# Mutations in a nanobody against an insect nuclear receptor domain

The starting design is a nanobody directed at a nuclear receptor domain-containing protein from Hexapoda, of which the sequence below may be a single domain.

Target: MDIPCKVCGDRSSGKHYGIYSCDGCSGFFKRSIHRNRVYTCKAQGELKGRCPIDKTHRNQCRACRLTKCFQSAMNKDGEY

Starting nanobody: EVQLVESGGGLVQAGGSLRLSCVASGITIGTHVMAWYRQPPGNERDWVATILRSMTQEADSVKGRFTVSRDNAKNTLYLQMNSLEPEDTATYYCWDLNASIWGQGTLVTVSS

Here is the predicted structure of the unmutated complex.
């Protein structure tokens, strides 16, 4: 049974940071909160802050990807 | 006009406390992912804390000393900073991740 990543819907590799997530999204979250990077959404109009985050689009807006990590309840301490 | 306005920064001695405020206007922030970041002099912005509804997370460097909260009736995000250290000196910014907007920043200087 393939449990989808709560962030992007890709195949999850297990629970990371308290949710089922793929290695891509769990690694992205780790780097974002460890390396303290600032991201800016570059979308225009109605899409600003609403970029699609799925397997094929997750790398196109890091700001929206990080937002979705938090919205999906990723927690650096692994709480659920 | 949508904006976030930080306040409450200033000069404080090591060991002291400050509470920062971030007042939002033109948007309602109660259901948004809200965060505090800080930019030490000459450095990049660093993540400090995030709040979503009642769930909070804090960077390891400030955990136990800083507390993020919000007052939805006042549409305001707070950062309570205790046991301040000189390394906490920075400009502190609030960020609404859902709306993708930043405040102007408020300077905190911690002297020894």
């Amino acid at each position: 049974m393939d449990i989808p990543c709560k962030v992007c819907g890709d195949r999850s590799s297990g629970k990371h940071y308290g949710i089922y997530s793929c290695d891509g999204c769990s690694g992205f979250f780790k780097r974002s909160i460890h390396r303290n990077r600032v991201y800016t959404c570059k979308a225009q109009g109605e899409l600003k802050g609403r970029c699609p985050i799925d397997k094929t689009h997750r790398n196109q807006c890091r700001a929206c990807r990080l937002t979705k990590c938090f919205q999906s309840a990723m927690n650096k301490d692994g709480e659920y | 006009e949508v904006q976030l306005v930080e306040s409450g920064g200033g000069l404080v001695q090591a060991g002291g406390s400050l509470r920062l405020s971030c007042v939002a206007s033109g948007i309602t922030i109660g259901t948004h992912v809200m965060a505090w970041y800080r930019q030490p002099p000459g450095n990049e912005r660093d993540w400090v804390a995030t709040i979503l509804r009642s769930m909070t997370q804090e960077a390891d460097s400030v955990k136990g000393r800083f507390t993020v909260s919000r007052d939805n009736a006042k549409n305001t995000l707070y950062l309570q900073m205790n046991s301040l250290e000189p390394e906490d000196t920075a400009t502190y910014y609030c960020w609404d991740l859902n709306a993708s907007i930043w405040g102007q920043g408020t300077l905190v200087t911690v002297s020894s």

Numbering runs sequentially along each chain and follows no antibody scheme. All structures and effects on binding come from prediction, not from laboratory measurement.

The nanobody engages the target through its framework and its complementarity-determining regions (CDRs). Its Val33, Thr50, Gln57 and Leu97 gather around Phe70 on a target helix. In the framework, Trp47 meets target Ile33, Asn36 and Lys76, while Asp60 and Lys63 form salt bridges with target Lys76 and Asp77, respectively. Each nanobody mutant is built from and compared with the best design so far, called the reference.

## Glutamate in place of Ala59, tyrosine in place of Leu97

Ala59 in CDR2 grazes target Lys76. Leu97 in CDR3 rests on target Leu66, Thr67 and Phe70, with a backbone hydrogen bond to Thr67. The double mutant ranks about level with the reference and is not kept. Tyr97 covers the same residues without the hydrogen bond, and Glu59 remains peripheral. Their individual effects cannot be separated here.

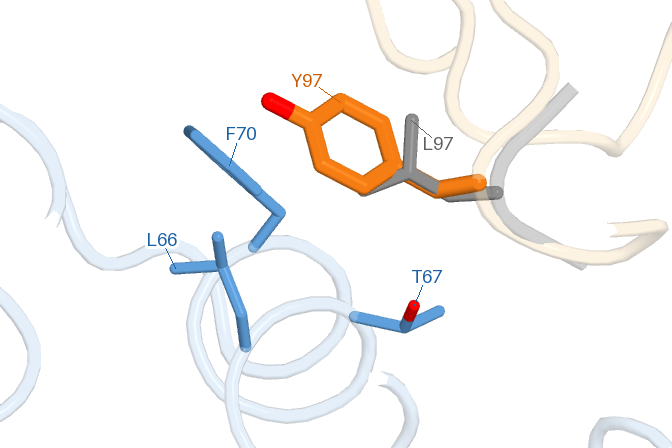
Tyrosine (orange) in place of Leu97 (gray), beside target Leu66, Thr67 and Phe70 (blue). Each close-up shows one of several predicted models, with close polar atoms joined by dashes; the discussion ignores those that don't recur across predictions.

## Phenylalanine in place of Leu52

Leu52 in CDR2 only brushes target Phe70 and Gln71. Predicted affinity rises with phenylalanine, and this mutant becomes the reference. Both the ring and nanobody Val33 now lie against Gln71, suggesting that a larger, flat side chain reaches the helix better.

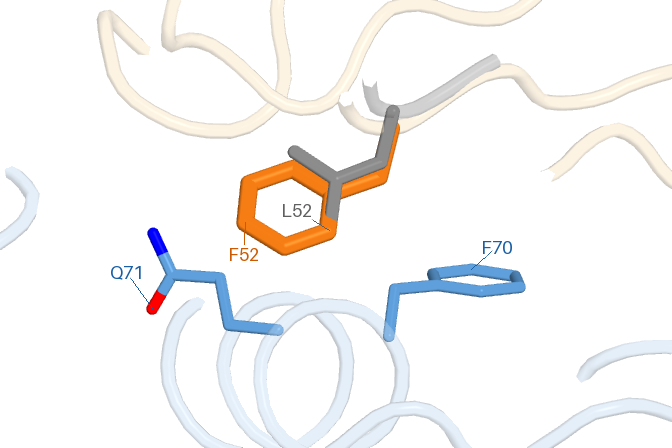
Phenylalanine in place of Leu52, with target Phe70 and Gln71.

## Valine in place of Leu97

Leu97 spans target Leu66, Thr67 and Phe70. The valine mutant is expected to be a far weaker binder, and it cannot be placed reliably on the target. Shorter and branched nearer the backbone, valine may fail to cover this largely nonpolar patch.

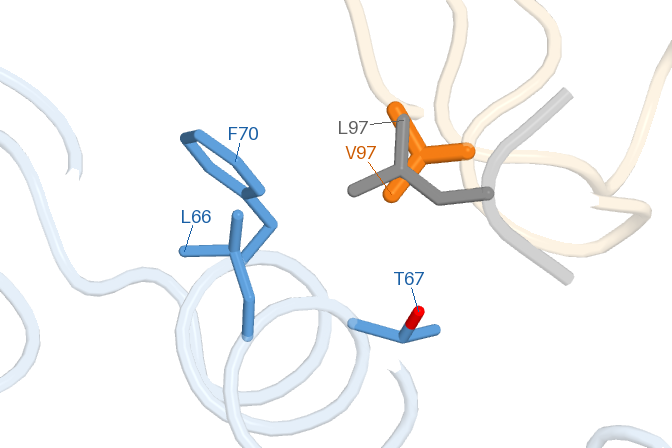
Valine in place of Leu97, with target Leu66, Thr67 and Phe70.

## Arginine in place of Phe52

The Phe52 ring leans on target Gln71. Arginine is expected to reduce affinity sharply, and no dependable complex emerges. A flexible, charged chain is probably a poor substitute for a flat packing surface.

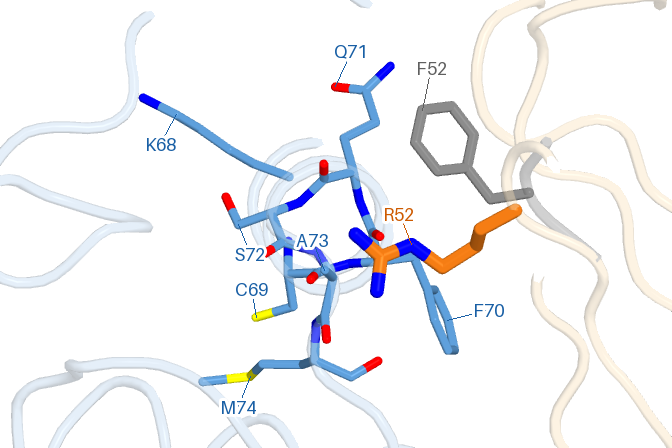
Arginine in place of Phe52, overlaid on the reference pose near target Phe70, Gln71 and Ser72.

## Aspartate in place of Phe52, leucine in place of Gln57

Phe52 contacts target Gln71. Gln57, also in CDR2, touches target Phe70 and Asn75 and hydrogen-bonds to the backbone of Met74 and Lys76. This mutant ranks far lower, and its placement is uncertain. Losing the ring, losing the amide or both could be responsible.

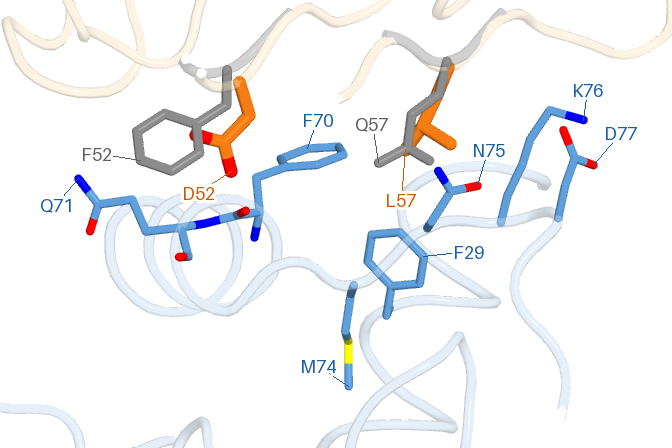
Aspartate in place of Phe52 and leucine in place of Gln57, overlaid on the reference pose near target Phe70, Gln71, Met74 and Lys76.

## Tyrosine in place of Phe52

This mutation adds a hydroxyl to the ring that meets target Gln71. Predicted binding is essentially unchanged, so Phe52 stays. Tyrosine makes the same contact, which suggests that the ring is the useful feature.

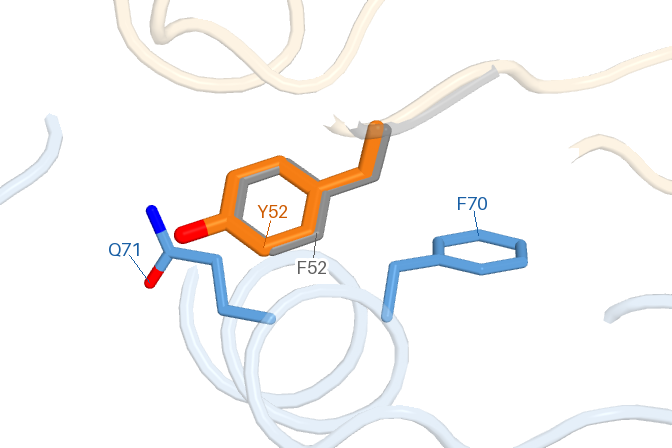
Tyrosine in place of Phe52, with target Phe70 and Gln71.

## Tyrosine in place of Leu97

Leu97, seated on target Leu66, Thr67 and Phe70, now changes to tyrosine alone. Predicted affinity rises greatly, making this the new reference. Tyr97 keeps those contacts and the backbone hydrogen bond to Thr67. Nanobody Val33 also reaches Thr67, and the backbones of Trp47 and Ala99 hydrogen-bond to target Asn36 and Lys48, respectively.

The broad ring plausibly seats the whole interface better. The earlier tyrosine mutant carried Glu59 and lacked Phe52, and either difference might explain its neutral result.

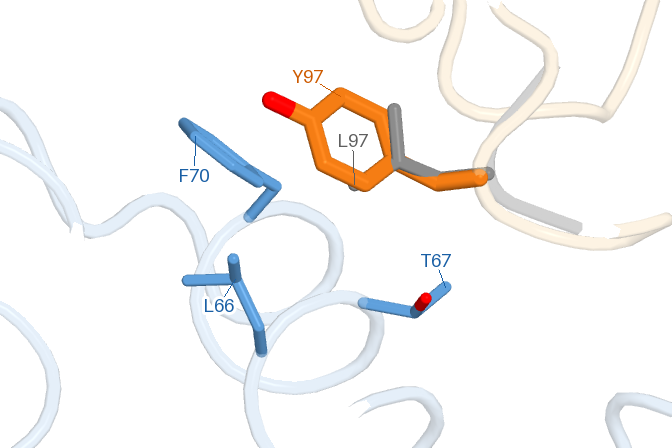
Tyrosine in place of Leu97, with target Leu66, Thr67 and Phe70.

## Isoleucine in place of Thr50

Thr50 in CDR2 sits against target Phe70. With isoleucine, predicted binding is weaker. Ile50 still touches Phe70, but nanobody Gln57 no longer does, so in this background the extra bulk may disturb neighboring packing.

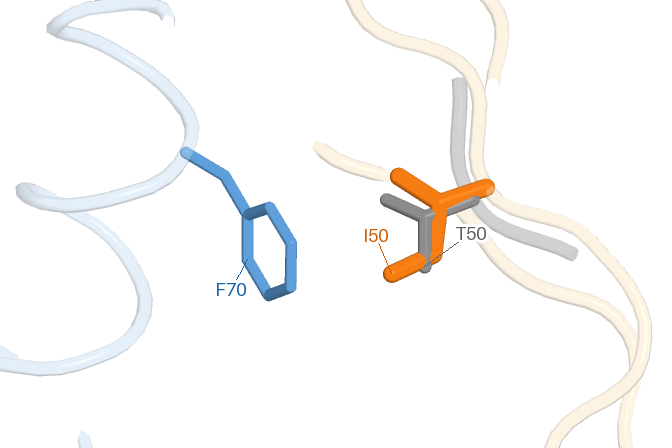
Isoleucine in place of Thr50, with target Phe70.

## Valine in place of Glu58

Glu58 in CDR2 hydrogen-bonds through its backbone to target Lys76. The mutant ranks about the same, and the reference stands. Valine preserves the bond, consistent with an interaction that needs only the main chain.

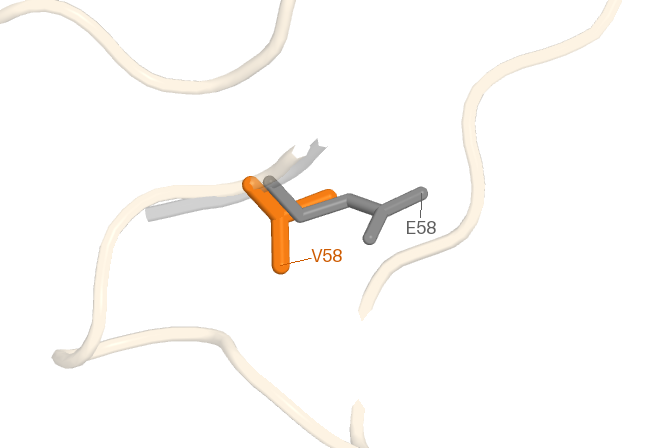
Valine in place of Glu58, with no target residue close enough to be drawn.

## Tyrosine in place of Gln57

Gln57 lies against target Phe70 and Asn75 while bonding to the backbone of Met74 and Lys76. Predicted affinity falls steeply with tyrosine, leaving no trustworthy pose. An amide can both donate and accept hydrogen bonds along a loop, in a geometry that the bulky ring probably cannot copy.

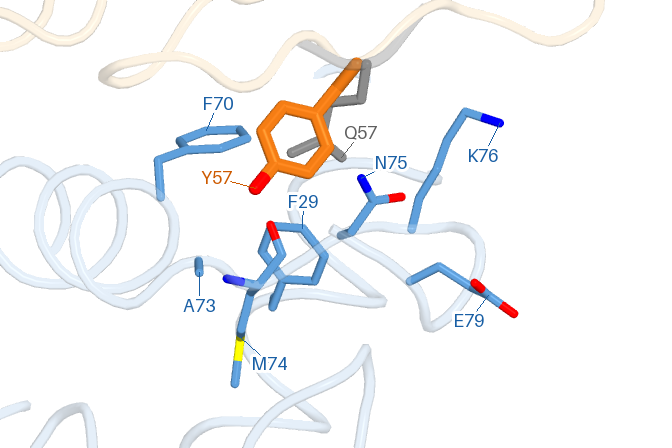
Tyrosine in place of Gln57, overlaid on the reference pose near target Phe70, Met74, Asn75 and Lys76.

## Valine in place of Thr50

Thr50, which contacts target Phe70, here exchanges its hydroxyl for a methyl group. The mutant ranks lower. Val50 keeps the contact, but nanobody Met55 shifts from target Ala73 to Phe70, Gln57 leaves Phe70, and Trp47 leaves target Ile33. Since the size hardly changes, polarity may influence how these neighbors settle.

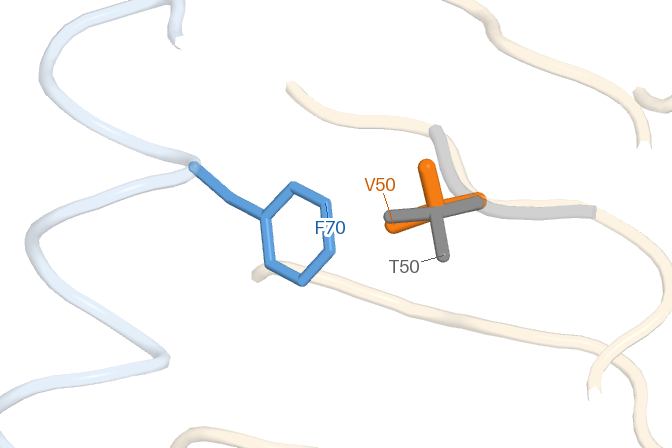
Valine in place of Thr50, with target Phe70.

## Serine in place of both Thr50 and Ala59

Thr50 rests on target Phe70, whereas Ala59 scarcely reaches target Lys76. Together the serines are expected to reduce affinity greatly. Ser50 retains only marginal contact with Phe70, and Ser59 stays peripheral. Loss of the threonine methyl is a plausible cause, although neither mutation is tested alone.

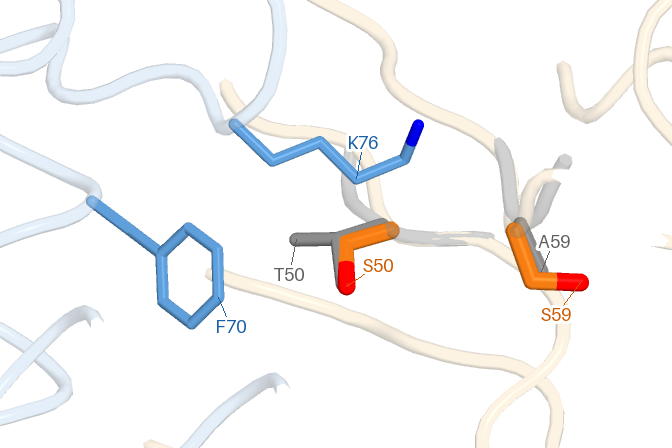
Serine in place of Thr50 and Ala59, with target Phe70 and Lys76.

## Phenylalanine in place of Tyr97, aspartate in place of Ser100

Tyr97 covers target Leu66, Thr67 and Phe70. Ser100, also in CDR3, touches target Thr40 and hydrogen-bonds to the backbone of Cys41. Predicted binding is far weaker, with no reliable arrangement of the complex. A carboxylate may fit poorly where serine meets the backbone, but this pair does not isolate the cause.

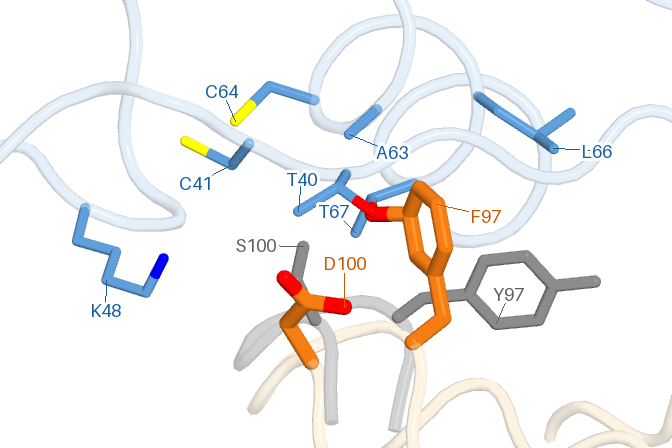
Phenylalanine in place of Tyr97 and aspartate in place of Ser100, with target Thr40, Cys41, Leu66 and Thr67.

## Aspartate in place of Asn98

Asn98 in CDR3 makes only glancing contact with target Lys48, Gly49, Thr67 and Gln71. The mutant ranks far lower and cannot be positioned with confidence. Such light contacts do not explain the loss, though negative charge may be unwelcome in this loop.

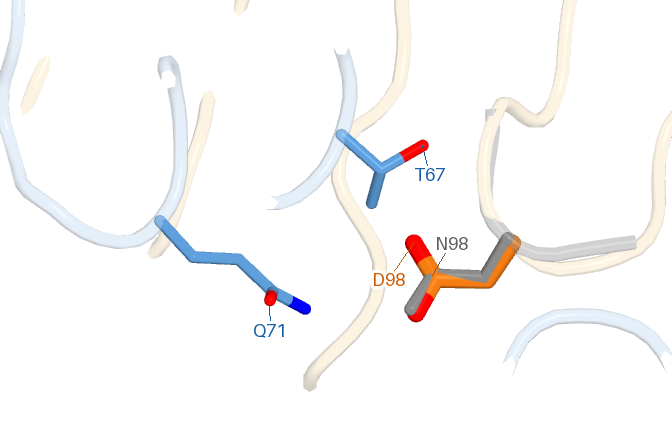
Aspartate in place of Asn98, overlaid on the reference pose near target Thr67 and Gln71.

## Serine in place of Trp95

In the reference, Trp95 of CDR3 lies against target Val38. The serine mutant is expected to be a much weaker binder. Ser95 has no consistent target contact, and the backbone bonds from nanobody Trp47 and Ala99 to target Asn36 and Lys48 disappear. The large indole probably supports the surrounding interface as well as covering Val38.

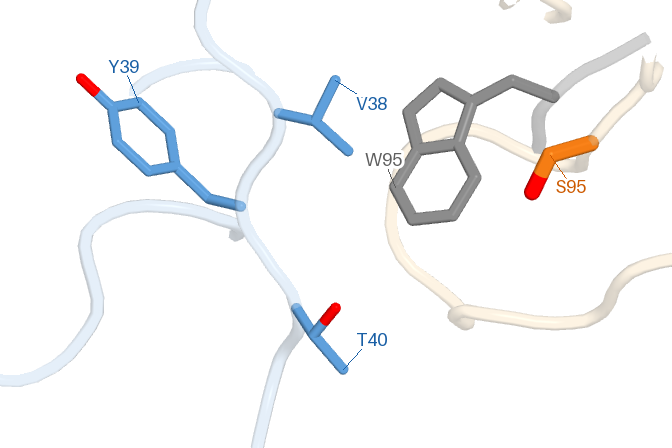
Serine in place of Trp95, with target Val38, Tyr39 and Thr40.

## Phenylalanine in place of Thr56

Thr56 in CDR2 just skims target Asn75. Phenylalanine is expected to enhance affinity, and the mutant becomes the reference. Phe56 makes no persistent target contact, and nanobody Met55 loses target Ala73, so the contacts leave the gain unexplained.

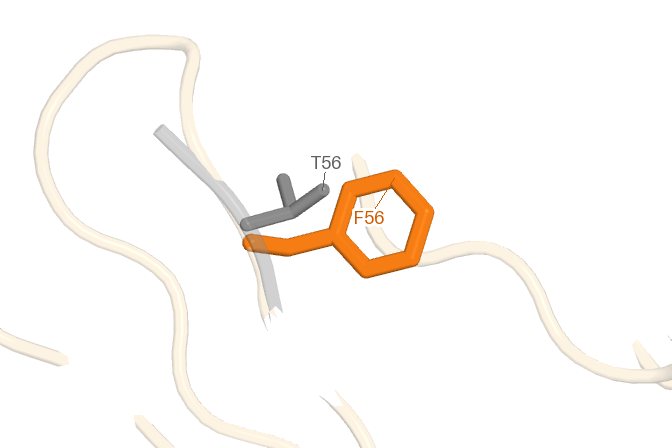
Phenylalanine in place of Thr56, with no target residue near enough to be drawn.

## Phenylalanine in place of Trp95, leucine in place of Tyr97

Trp95 meets target Val38, and Tyr97 meets target Leu66, Thr67 and Phe70. Predicted affinity falls sharply when both shrink. Phe95 merely grazes target Tyr39. Leu97 retains the helix contacts and forms a backbone bond to Thr67, but nanobody Ala99 loses its bond to target Lys48. Given the earlier single mutants at these positions, both mutations may contribute.

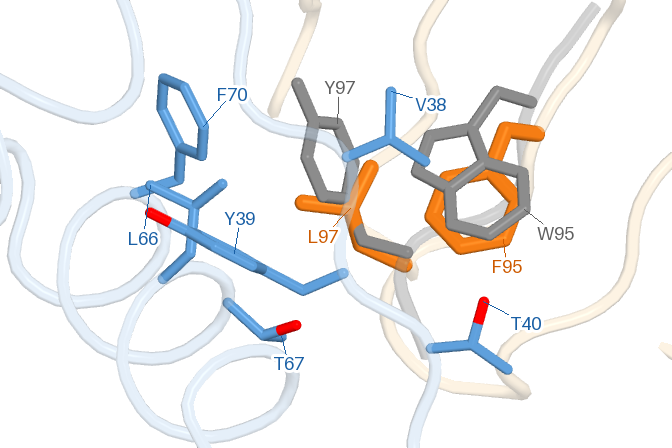
Phenylalanine in place of Trp95 and leucine in place of Tyr97, with target Val38, Tyr39, Leu66, Thr67 and Phe70.

## Isoleucine in place of Thr50, phenylalanine in place of Tyr97

Both original residues touch target Phe70, and Tyr97 also covers Leu66 and Thr67. The mutant ranks higher and becomes the reference. Both replacements preserve those contacts. Nanobody Asp46 gains packing against target Asn36, Trp47 hydrogen-bonds to the backbone of target Ile33, and Met55 regains target Ala73, while Gln57 leaves Phe70.

Isoleucine alone ranked lower in an earlier background, so its effect may depend on its neighbors, or Phe97 may outweigh its cost. The tyrosine hydroxyl appears dispensable here, which casts suspicion on Asp100 in the other Phe97 mutant.

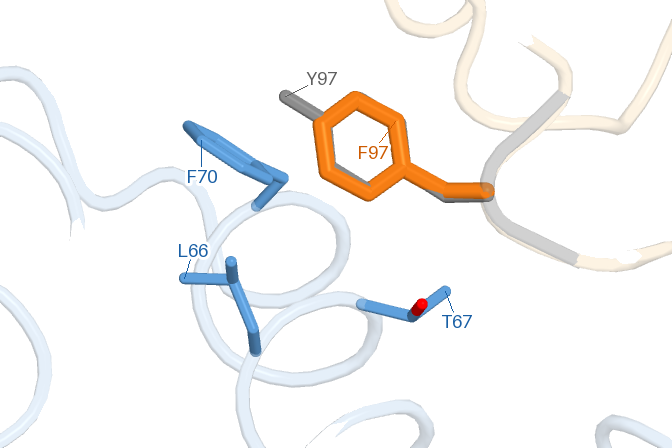
Phenylalanine in place of Tyr97, with target Leu66, Thr67 and Phe70.

## The resulting design and the target's preferences

The best design overall carries isoleucine in place of Thr50 and phenylalanine in place of Leu52, Thr56 and Leu97. It ranks far higher than the starting nanobody, and its interface is predicted with confidence.

Final nanobody: EVQLVESGGGLVQAGGSLRLSCVASGITIGTHVMAWYRQPPGNERDWVAIIFRSMFQEADSVKGRFTVSRDNAKNTLYLQMNSLEPEDTATYYCWDFNASIWGQGTLVTVSS

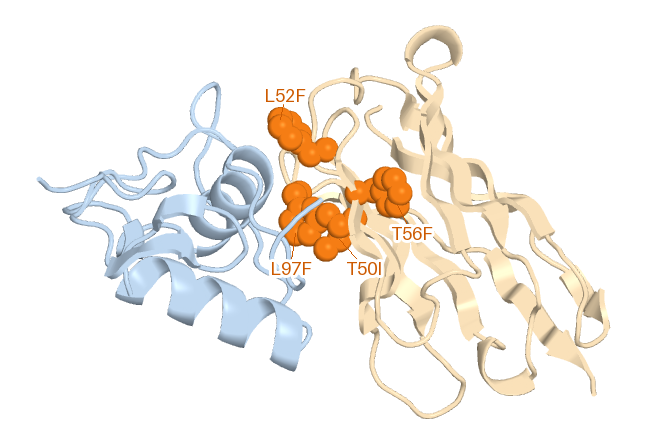
The final complex, with the target pale blue, the nanobody pale orange and the side chains that differ from the start as orange spheres.

The predictions favor aromatic coverage of the target helix: phenylalanine or tyrosine at nanobody position 97 over Leu66, Thr67 and Phe70, and either ring at position 52 against Gln71. Position 50 also meets Phe70 and appears sensitive to context, with threonine preferred alongside Tyr97 and isoleucine accommodated alongside Phe97. Phenylalanine is favored at position 56 for reasons the contacts do not reveal.

At the target's loops, the predictions favor keeping the nanobody's bulky Trp95 against Val38 and its Gln57 amide against the backbone of Met74 and Lys76. The small, polar Ser100 is probably worth preserving, whereas position 58 bonds through its backbone and tolerates valine. The framework salt bridges persist, though their contribution is untested. The changes to avoid are a charged residue at 52, valine at 97, a small side chain at 95, loss of the amide at 57, and aspartate at 98 or, less certainly, at 100.